The starting design is a minibinder of 87 residues, modelled against an archaeal acyl-CoA hydrolase.

Target sequence: MANEDQKSWKDSYTAIERLVLPPDTNIFNALYGGRLVEWIDNVASIVSFKHSRRRTVTGSMDSIFFLSQIRMGDIVTMKGRINYVGKTTMEIEVDVFSEESLTGERKFATKAYLTYVAIDQNGKATSVPRLKLETEDDKRRFKEGEERSRERTAKLNSVKEEAKAYDLS

Starting design: DEDEIFFVRLFKGGGGSNMFLKFKRLDDGEFVIEFYQNDFFFRFEVVFDDDDDDEYLFEVIYELFSGFNELFNKAMDKLQRDDDDDQ

Here is the predicted structure of the unmutated complex.
């Protein structure tokens, strides 16, 4: 019987590699940003499913892109790790690297933090297992994730207030 | 922050969803784009070189918007609410 109330981040860790193909590229022959966003979400979705064993939906993404032209034929590596859990929510970090196929030259391309909500059959939020905090790195990631969650809520409220100001004019 | 460009865009549709976009240029070589719709919030901080082509930067902005829209629609398809009159 699984210990679903307490899980290690290692139980859900996911790493995926993709070859950049012609349909994945934009008019500059570089990886289409929307495709990369989709790939990042797919990796984090897998992590969220493995941790919660529930259906999940993406609630947010907060990322930093080091703008580089990931080109056709490059290998994209995406590594997903859960950092923080709330009651029904999970924060997953996805680190993205690109590698030139013929030379092996590797670059750090993106770091993203995604929030997922576990849902039941009716689409309502449901609880997730707690996260084991075994190392100091585990504890640091959890604390920073909790702080990012609060910052995200504040940002959302700020955007809503600004949008209302424009609507009133 | 030394430079700031700020846009708020409001879409009103017959479906009842509004989308807001905020753009802010930070220091040289960096900008932030935020997308908000129905409590879905995507924030993209993009670091670029000063000599990057403006056309390429605009293309990247469009591509990130397309990514947000696709994931938002996927999330809405997964959600079902009790107050939905469609049984």
């Amino acid at each position: 019987m699984a210990n679903e109330d307490q899980k290690s981040w290692k139980d859900s860790y996911t790493a995926i590699e993709r070859l950049v193909l012609p349909p994945d590229t934009n008019i500059f022959n570089a990886l289409y940003g929307g495709r990369l966003v989709e790939w990042i979400d797919n990796v984090a979705s897998i992590v969220s499913f493995k941790h919660s064993r529930r259906r999940t939906v993406t609630g947010s993404m907060d990322s930093i892109f080091f703008l580089s032209q990931i080109r056709m034929g490059d290998i994209v590596t995406m590594k997903g790790r859960i950092n923080y859990v709330g009651k029904t929510t999970m924060e997953i970090e996805v680190d993205v690297f690109s590698e030139e196929s013929l030379t092996g030259e590797r670059k750090f391309a993106t770091k993203a933090y995604l929030t997922y909500v576990a849902i039941d059959q009716n689409g309502k939020a449901t609880s997730v297992p707690r996260l084991k905090l075994e190392t100091e790195d585990d504890k640091r990631r959890f604390k920073e994730g909790e702080e990012r969650s609060r910052e995200r809520t504040a940002k959302l409220n700020s955007v809503k207030e600004e949008a209302k100001a424009y609507d009133l004019s | 922050d030394e430079d700031e460009i700020f846009f708020v865009r409001l879409f009103k549709g017959g479906g009842g969803s509004n989308m807001f976009l905020k753009f802010k240029r930070l220091d040289d070589g960096e900008f932030v784009i935020e997308f908000y719709q129905n409590d879905f919030f995507f924030r993209f901080e993009v670091v670029f070189d000063d000599d990057d082509d403006d056309e390429y930067l605009f293309e990247v902005i469009y591509e990130l918007f397309s990514g947000f829209n696709e994931l938002f629609n996927k999330a809405m398809d997964k959600l079902q609410r009790d107050d939905d009159d469609d049984q």

The binder's fourth strand, Phe40 to Val47, pairs backbone to backbone with the target strand running from Gly59 to Leu67. The binder's helix lies against target Phe28, Val37 and Phe65, while its second and third strands meet the target helix around Lys155 and Val159. All structures and binding outcomes here come from computation rather than experiment. Each design is compared with the template, the best design so far.

## Leucine at 41

What happens with Phe41 to Leu, Asp82 to Glu and Asp86 to Lys? The design is about level with the template by the score, and is not kept. Leu41 still touches target Lys155 but gives up Arg152, Leu156 and the backbone bond to Gly59, apparently at little cost. Positions 82 and 86 have no lasting target contact before or after.

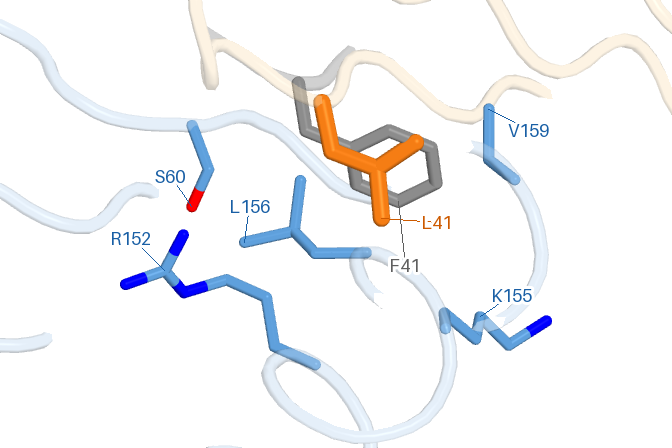
Phe41 to Leu near target Arg152, Lys155 and Leu156, with the old side chain gray, the new one orange and target residues blue. Here and below, any dashes link polar atoms that lie close in one sampled model; some don't hold up in repeat predictions, and the text doesn't count them.

## Positions 8, 41 and 43

How do Val8 to Lys, Phe41 to Leu and Arg43 to Glu fare? They are far inferior by the score, with no reliable placement on the target. Binder Arg43 forms a salt bridge with target Asp62, so a glutamate there could turn attraction into repulsion, though it is not tested alone.

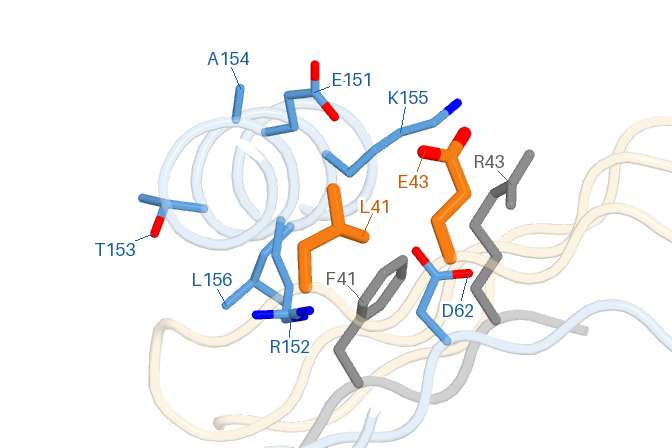
Phe41 to Leu and Arg43 to Glu, overlaid on the earlier pose near target Asp62 and Lys155.

## The first two strands

What follows from Val8 to Glu and Phe20 to Tyr? This design is superior by the score and becomes the template. Phe20 rested on target Ala163, whereas Tyr20, with its added hydroxyl, hydrogen-bonds to Lys155 and lies against Val159. Glu8 makes no regular contact, but binder Leu10 now reaches target Glu162 and Ala163, and Lys12 pairs with target Asp167. This wider contact may explain the gain, even though binder Phe41 leaves Lys155 and Leu156.

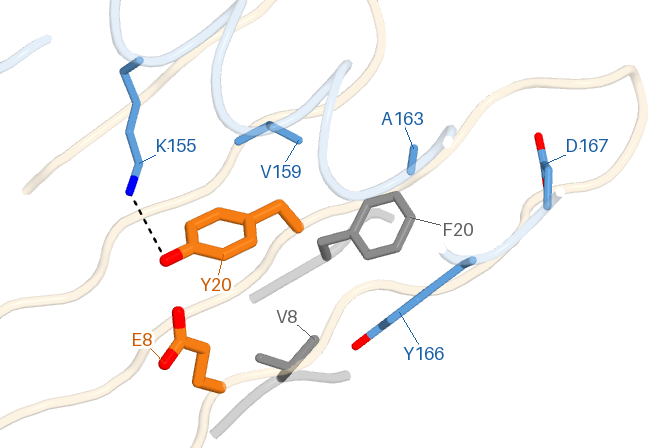
Phe20 to Tyr and Val8 to Glu beside target Lys155, Val159 and Ala163.

## Along the pairing strand

What about Phe40 to Val, Phe41 to Leu and Arg43 to Glu? By the score the result is far inferior, and its position is uncertain. Besides reversing the charge facing target Asp62, it removes the ring that covers target Thr58 and Gly59.

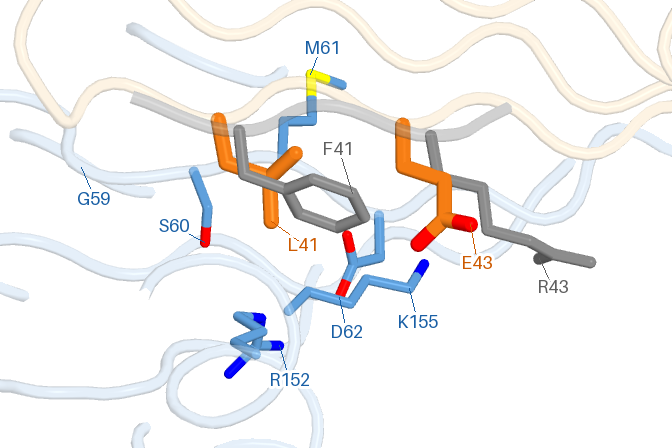
Phe41 to Leu and Arg43 to Glu near target Gly59, Asp62 and Arg152.

## Tyrosine at 41

Do Phe41 to Tyr and Ala75 to Ile make a difference? The score is essentially unchanged, and the template stays. Tyr41 trades target Ser60 and Arg152 for Lys155 and Leu156, losing the backbone bond to Gly59. Ile75 settles against target Thr58, which alanine only grazed. Gains and losses seem to cancel.

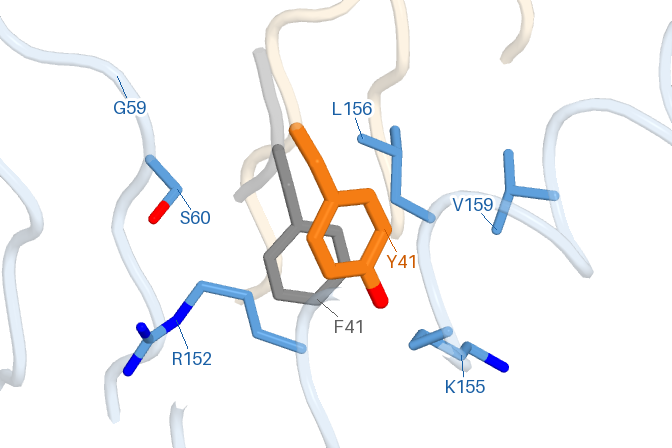
Phe41 to Tyr among target Ser60, Arg152, Lys155 and Leu156.

## The helix glutamates

Where do Glu59 to Asp and Glu63 to Asn lead? The design is far inferior by the score. Binder Glu63 hydrogen-bonds to target Asn26 and the backbone at Gly33 and Gly34, but the shorter, neutral Asn63 merely touches Tyr32. Asp59 stays on target Phe28 and picks up a bond to Asn26, which seems a poor replacement for that network.

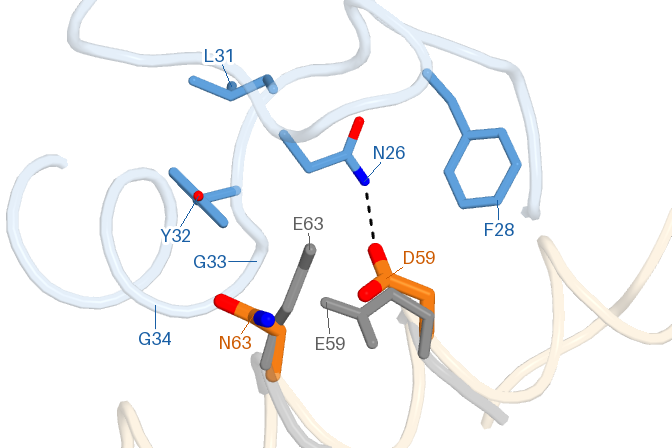
Glu63 to Asn and Glu59 to Asp near target Asn26, Phe28, Tyr32 and Gly33.

## Positions 46, 56 and 75

What comes of Val46 to Ala, Tyr56 to Ile and Ala75 to Asp? Together they prove far inferior by the score. Tyr56 spans target Phe28, Ala30 and Leu67, while Ile56 reaches only Phe28. Ala46 still meets Leu67, and Asp75 adds hydrogen bonds to target Thr58. The lost aromatic coverage may matter, as may the cost of placing a charge in the interface.

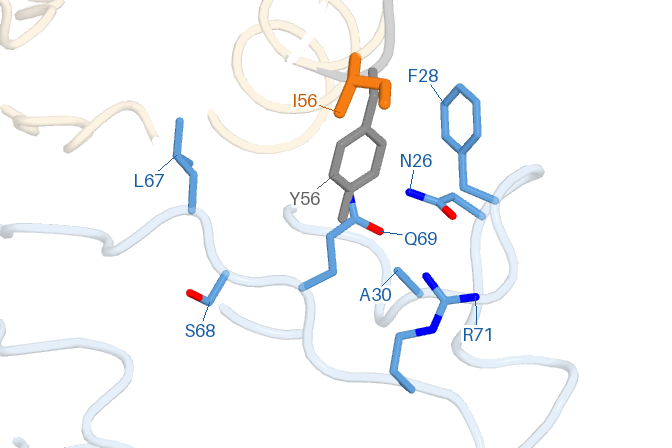
Tyr56 to Ile near target Phe28, Ala30 and Leu67.

## Phenylalanine at 43

How does the binder respond to Arg43 to Phe and Phe48 to Leu? It is inferior by the score. Phe43 preserves the backbone pairing but cannot form the salt bridge with target Asp62. Leu48 only brushes target Leu67, where the larger ring sat firmly. Either loss could contribute.

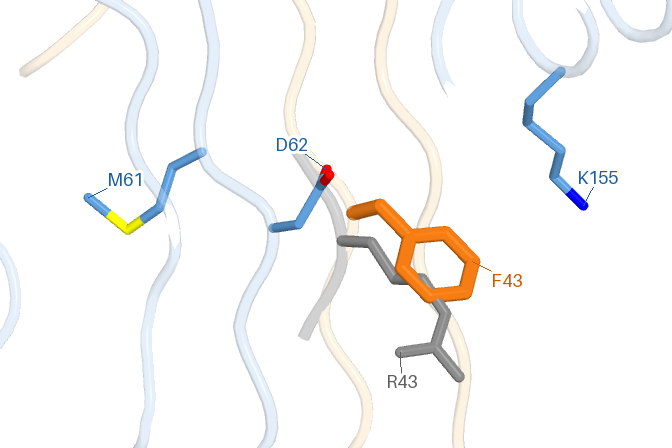
Arg43 to Phe beside target Met61, Asp62 and Lys155.

## Positions 46, 59 and 82

What is the effect of Val46 to Ile, Glu59 to Arg and Asp82 to Glu? The score marks this design as inferior. Ile46 and Arg59 keep their target partners, Leu67 and Phe28. Glu82, however, loses the salt bridge that Asp82 makes with target Arg55 in this template, so length may matter even when charge is conserved.

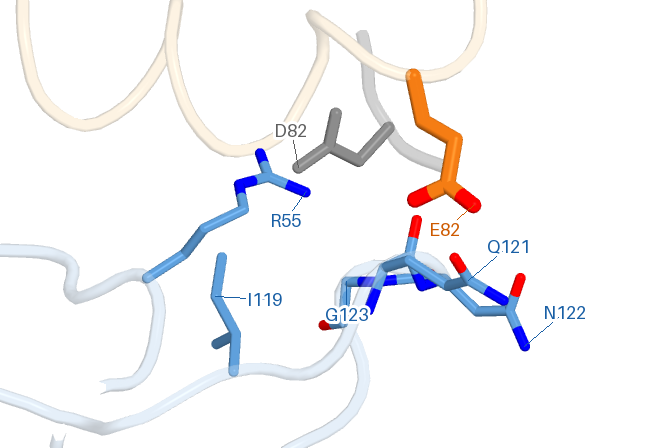
Asp82 to Glu near target Arg55 and Asn122.

## A loop and the helix

And Asp52 to Lys with Leu79 to Tyr? This pair is inferior by the score. Tyr79 touches target Val57 as leucine did. Lys52 leaves target Leu67 and just skims Gln69, and binder Tyr56 and Leu57 also lose Leu67. Uncovering that hydrophobic side chain is a plausible cost.

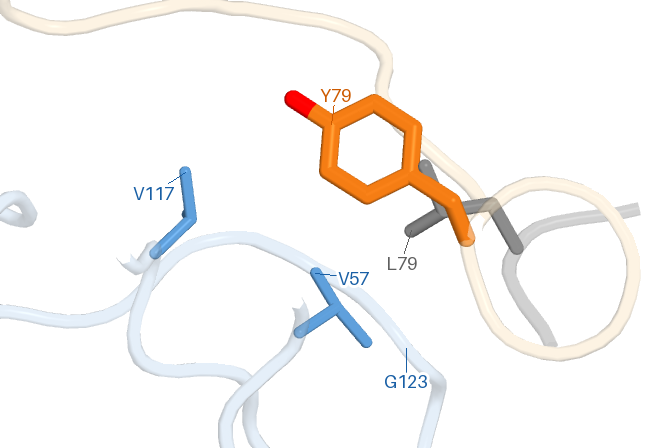
Leu79 to Tyr beside target Val57, Val117 and Gly123.

## Positions 40, 59 and 64

How do Phe40 to Tyr, Glu59 to Gln and Leu64 to Ala compare? They come out far inferior by the score, with no dependable pose to inspect. Alanine probably leaves a gap where Leu64 meets target Gly33 and Phe65, and the hydroxyl of Tyr40 may fit poorly near target Thr58 and Gly59.

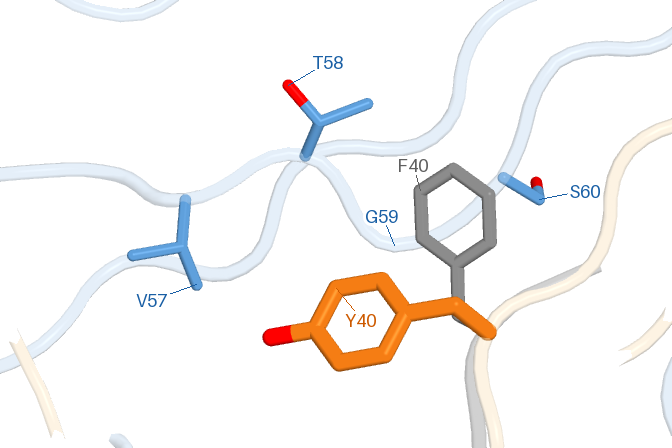
Phe40 to Tyr near target Thr58 and Gly59.

## Methionine at 41

What do Phe41 to Met, Val47 to Ile and Leu79 to Arg bring? By the score the design is superior, and all three pass into the template. Flexible Met41 keeps its backbone bonds to target Gly59 and Met61 while shifting from Ser60 and Arg152 to Lys155 and Leu156. The larger Ile47 adds target Ile64 to its contact with Phe66. Arg79 has little hold on target Val57, so the strand substitutions look the likelier source of the gain.

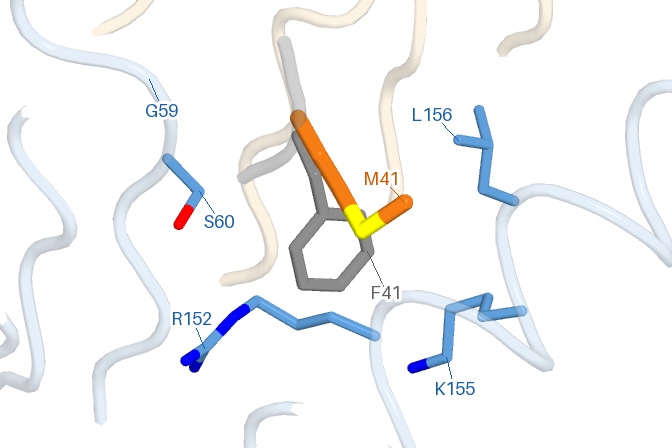
Phe41 to Met among target Gly59, Arg152, Lys155 and Leu156.

## Positions 9 and 43

What happens with Arg9 to Lys and Arg43 to Glu? The outcome is far inferior by the score. Position 9 stays clear of the interface. Glu43 keeps the backbone pairing and gains a salt bridge with target Lys155, but puts its negative charge beside Asp62. With so conservative a companion substitution, this charge reversal is the probable cause.

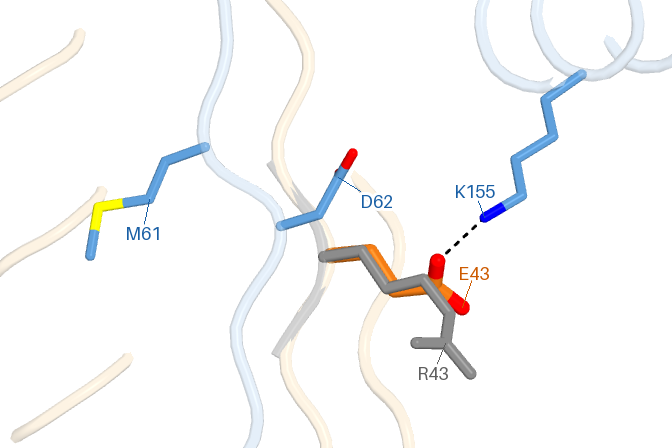
Arg43 to Glu near target Asp62 and Lys155.

## Positions 18 and 57

Where do Asn18 to Ile and Leu57 to Ala leave the design? It is inferior by the score. Ile18 adds target Lys160 to its contact with Ala163, but Ala57 no longer reaches target Leu67, and binder Ile47 slips off Ile64. The lost hydrophobic contacts may outweigh the new one.

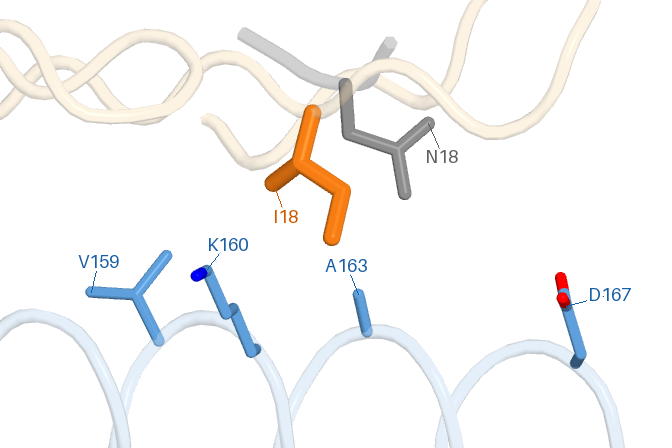
Asn18 to Ile near target Lys160 and Ala163.

## Lysine at 40

What about Phe40 to Lys, Met41 to Leu and Val46 to Ile? The score puts them far below the template, and the model finds no convincing placement. Lysine brings a charge where a ring lay over target Thr58 and Gly59, a possible reason that this combination cannot isolate.

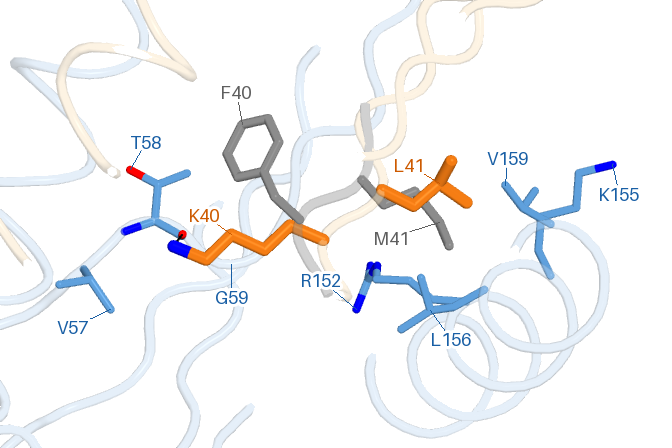
Met41 to Leu and Phe40 to Lys near target Thr58, Gly59 and Lys155.

## Positions 41, 43 and 60

How do Met41 to Leu, Arg43 to Glu and Val60 to Leu fare? This design is far inferior by the score. Leu41 retains methionine's contacts, and Leu60 stays on target Leu67. The conspicuous difference is Glu43, which faces target Asp62 with a like charge instead of a salt bridge.

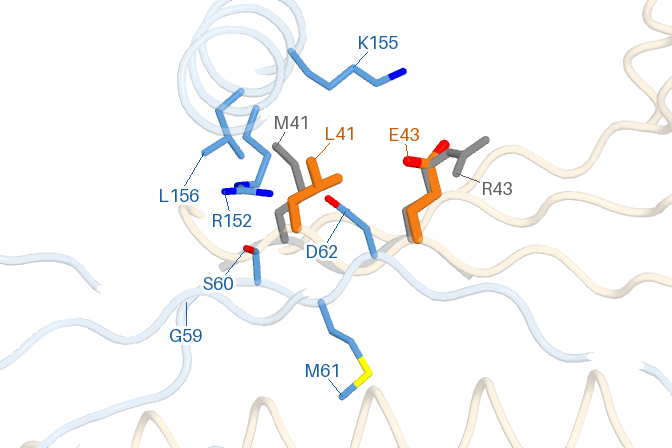
Met41 to Leu and Arg43 to Glu near target Asp62, Lys155 and Leu156.

## Three leucines

What results from Gly13 to Leu, Asn18 to Leu and Met41 to Leu? The trio is inferior by the score. Position 13 remains off the target, and Leu18 keeps target Ala163. Leu41 exchanges target Lys155 and Leu156 for Arg152, but similar shifts have been tolerated before, so the contacts give no clear explanation.

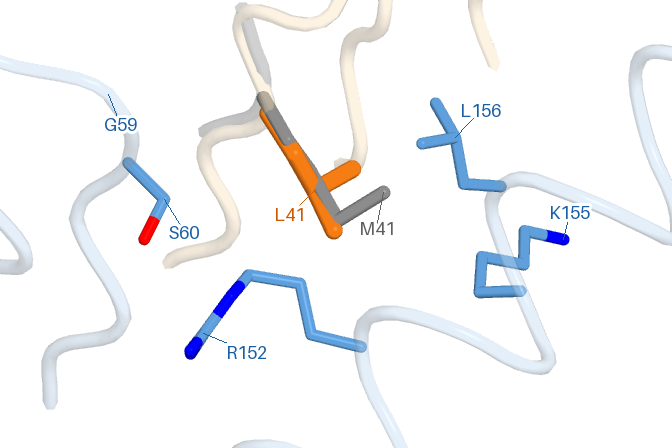
Met41 to Leu near target Arg152, Lys155 and Leu156.

## Positions 18, 41 and 43

And Asn18 to Leu, Met41 to Leu and Arg43 to Glu together? By the score they are far inferior. Leu18 holds on to target Ala163, while Leu41 turns to Arg152 and loses the backbone bond to Gly59. Glu43 again sits by target Asp62, and repulsion probably deepens the decline.

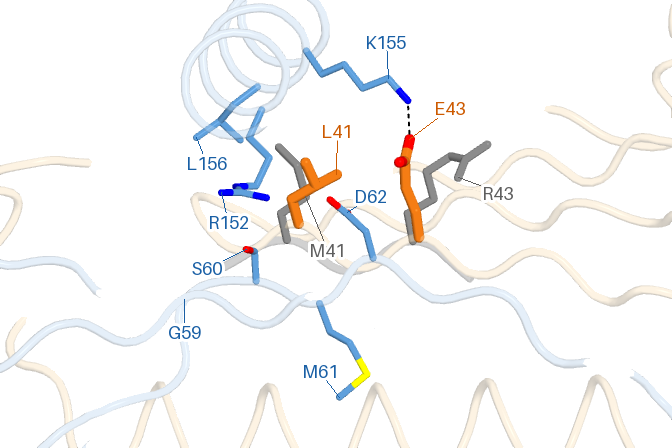
Met41 to Leu and Arg43 to Glu near target Gly59, Asp62 and Arg152.

The best design overall carries Val8 to Glu, Phe20 to Tyr, Phe41 to Met, Val47 to Ile and Leu79 to Arg. It is superior to the start by the score, and its interface is predicted with confidence.

Its sequence: DEDEIFFERLFKGGGGSNMYLKFKRLDDGEFVIEFYQNDFMFRFEVIFDDDDDDEYLFEVIYELFSGFNELFNKAMDKRQRDDDDDQ

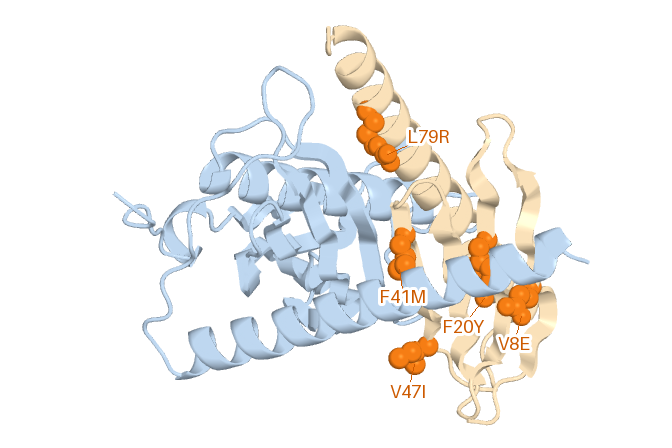
The whole complex, with the target pale blue, the binder pale orange and side chains that differ from the start as orange spheres.

The predictions favor a binder strand paired with the target from Gly59 to Leu67. Along it they favor Phe40 over target Thr58 and Gly59, Arg43 opposite Asp62, and hydrophobic Ile47 against Ile64 and Phe66. Position 41 accepts several largely nonpolar side chains, with methionine in the best design.

On the binder's helix, they favor the long, acidic Glu63 at target Asn26 and Gly33, aromatic Tyr56 across Phe28 and Leu67, Leu64 against Phe65, and Asp82 near Arg55. Binder Phe48 and Leu57 help cover target Leu67, while Leu10, Lys12 and Tyr20 extend the interface along the target helix from Val159 to Asp167.

The clearest thing to avoid is a negative charge at binder position 43, since every design with glutamate there is predicted to be far inferior. Replacing Phe40, shortening Glu63 and thinning the cover on target Leu67 also look unfavorable, though each is seen only alongside other substitutions.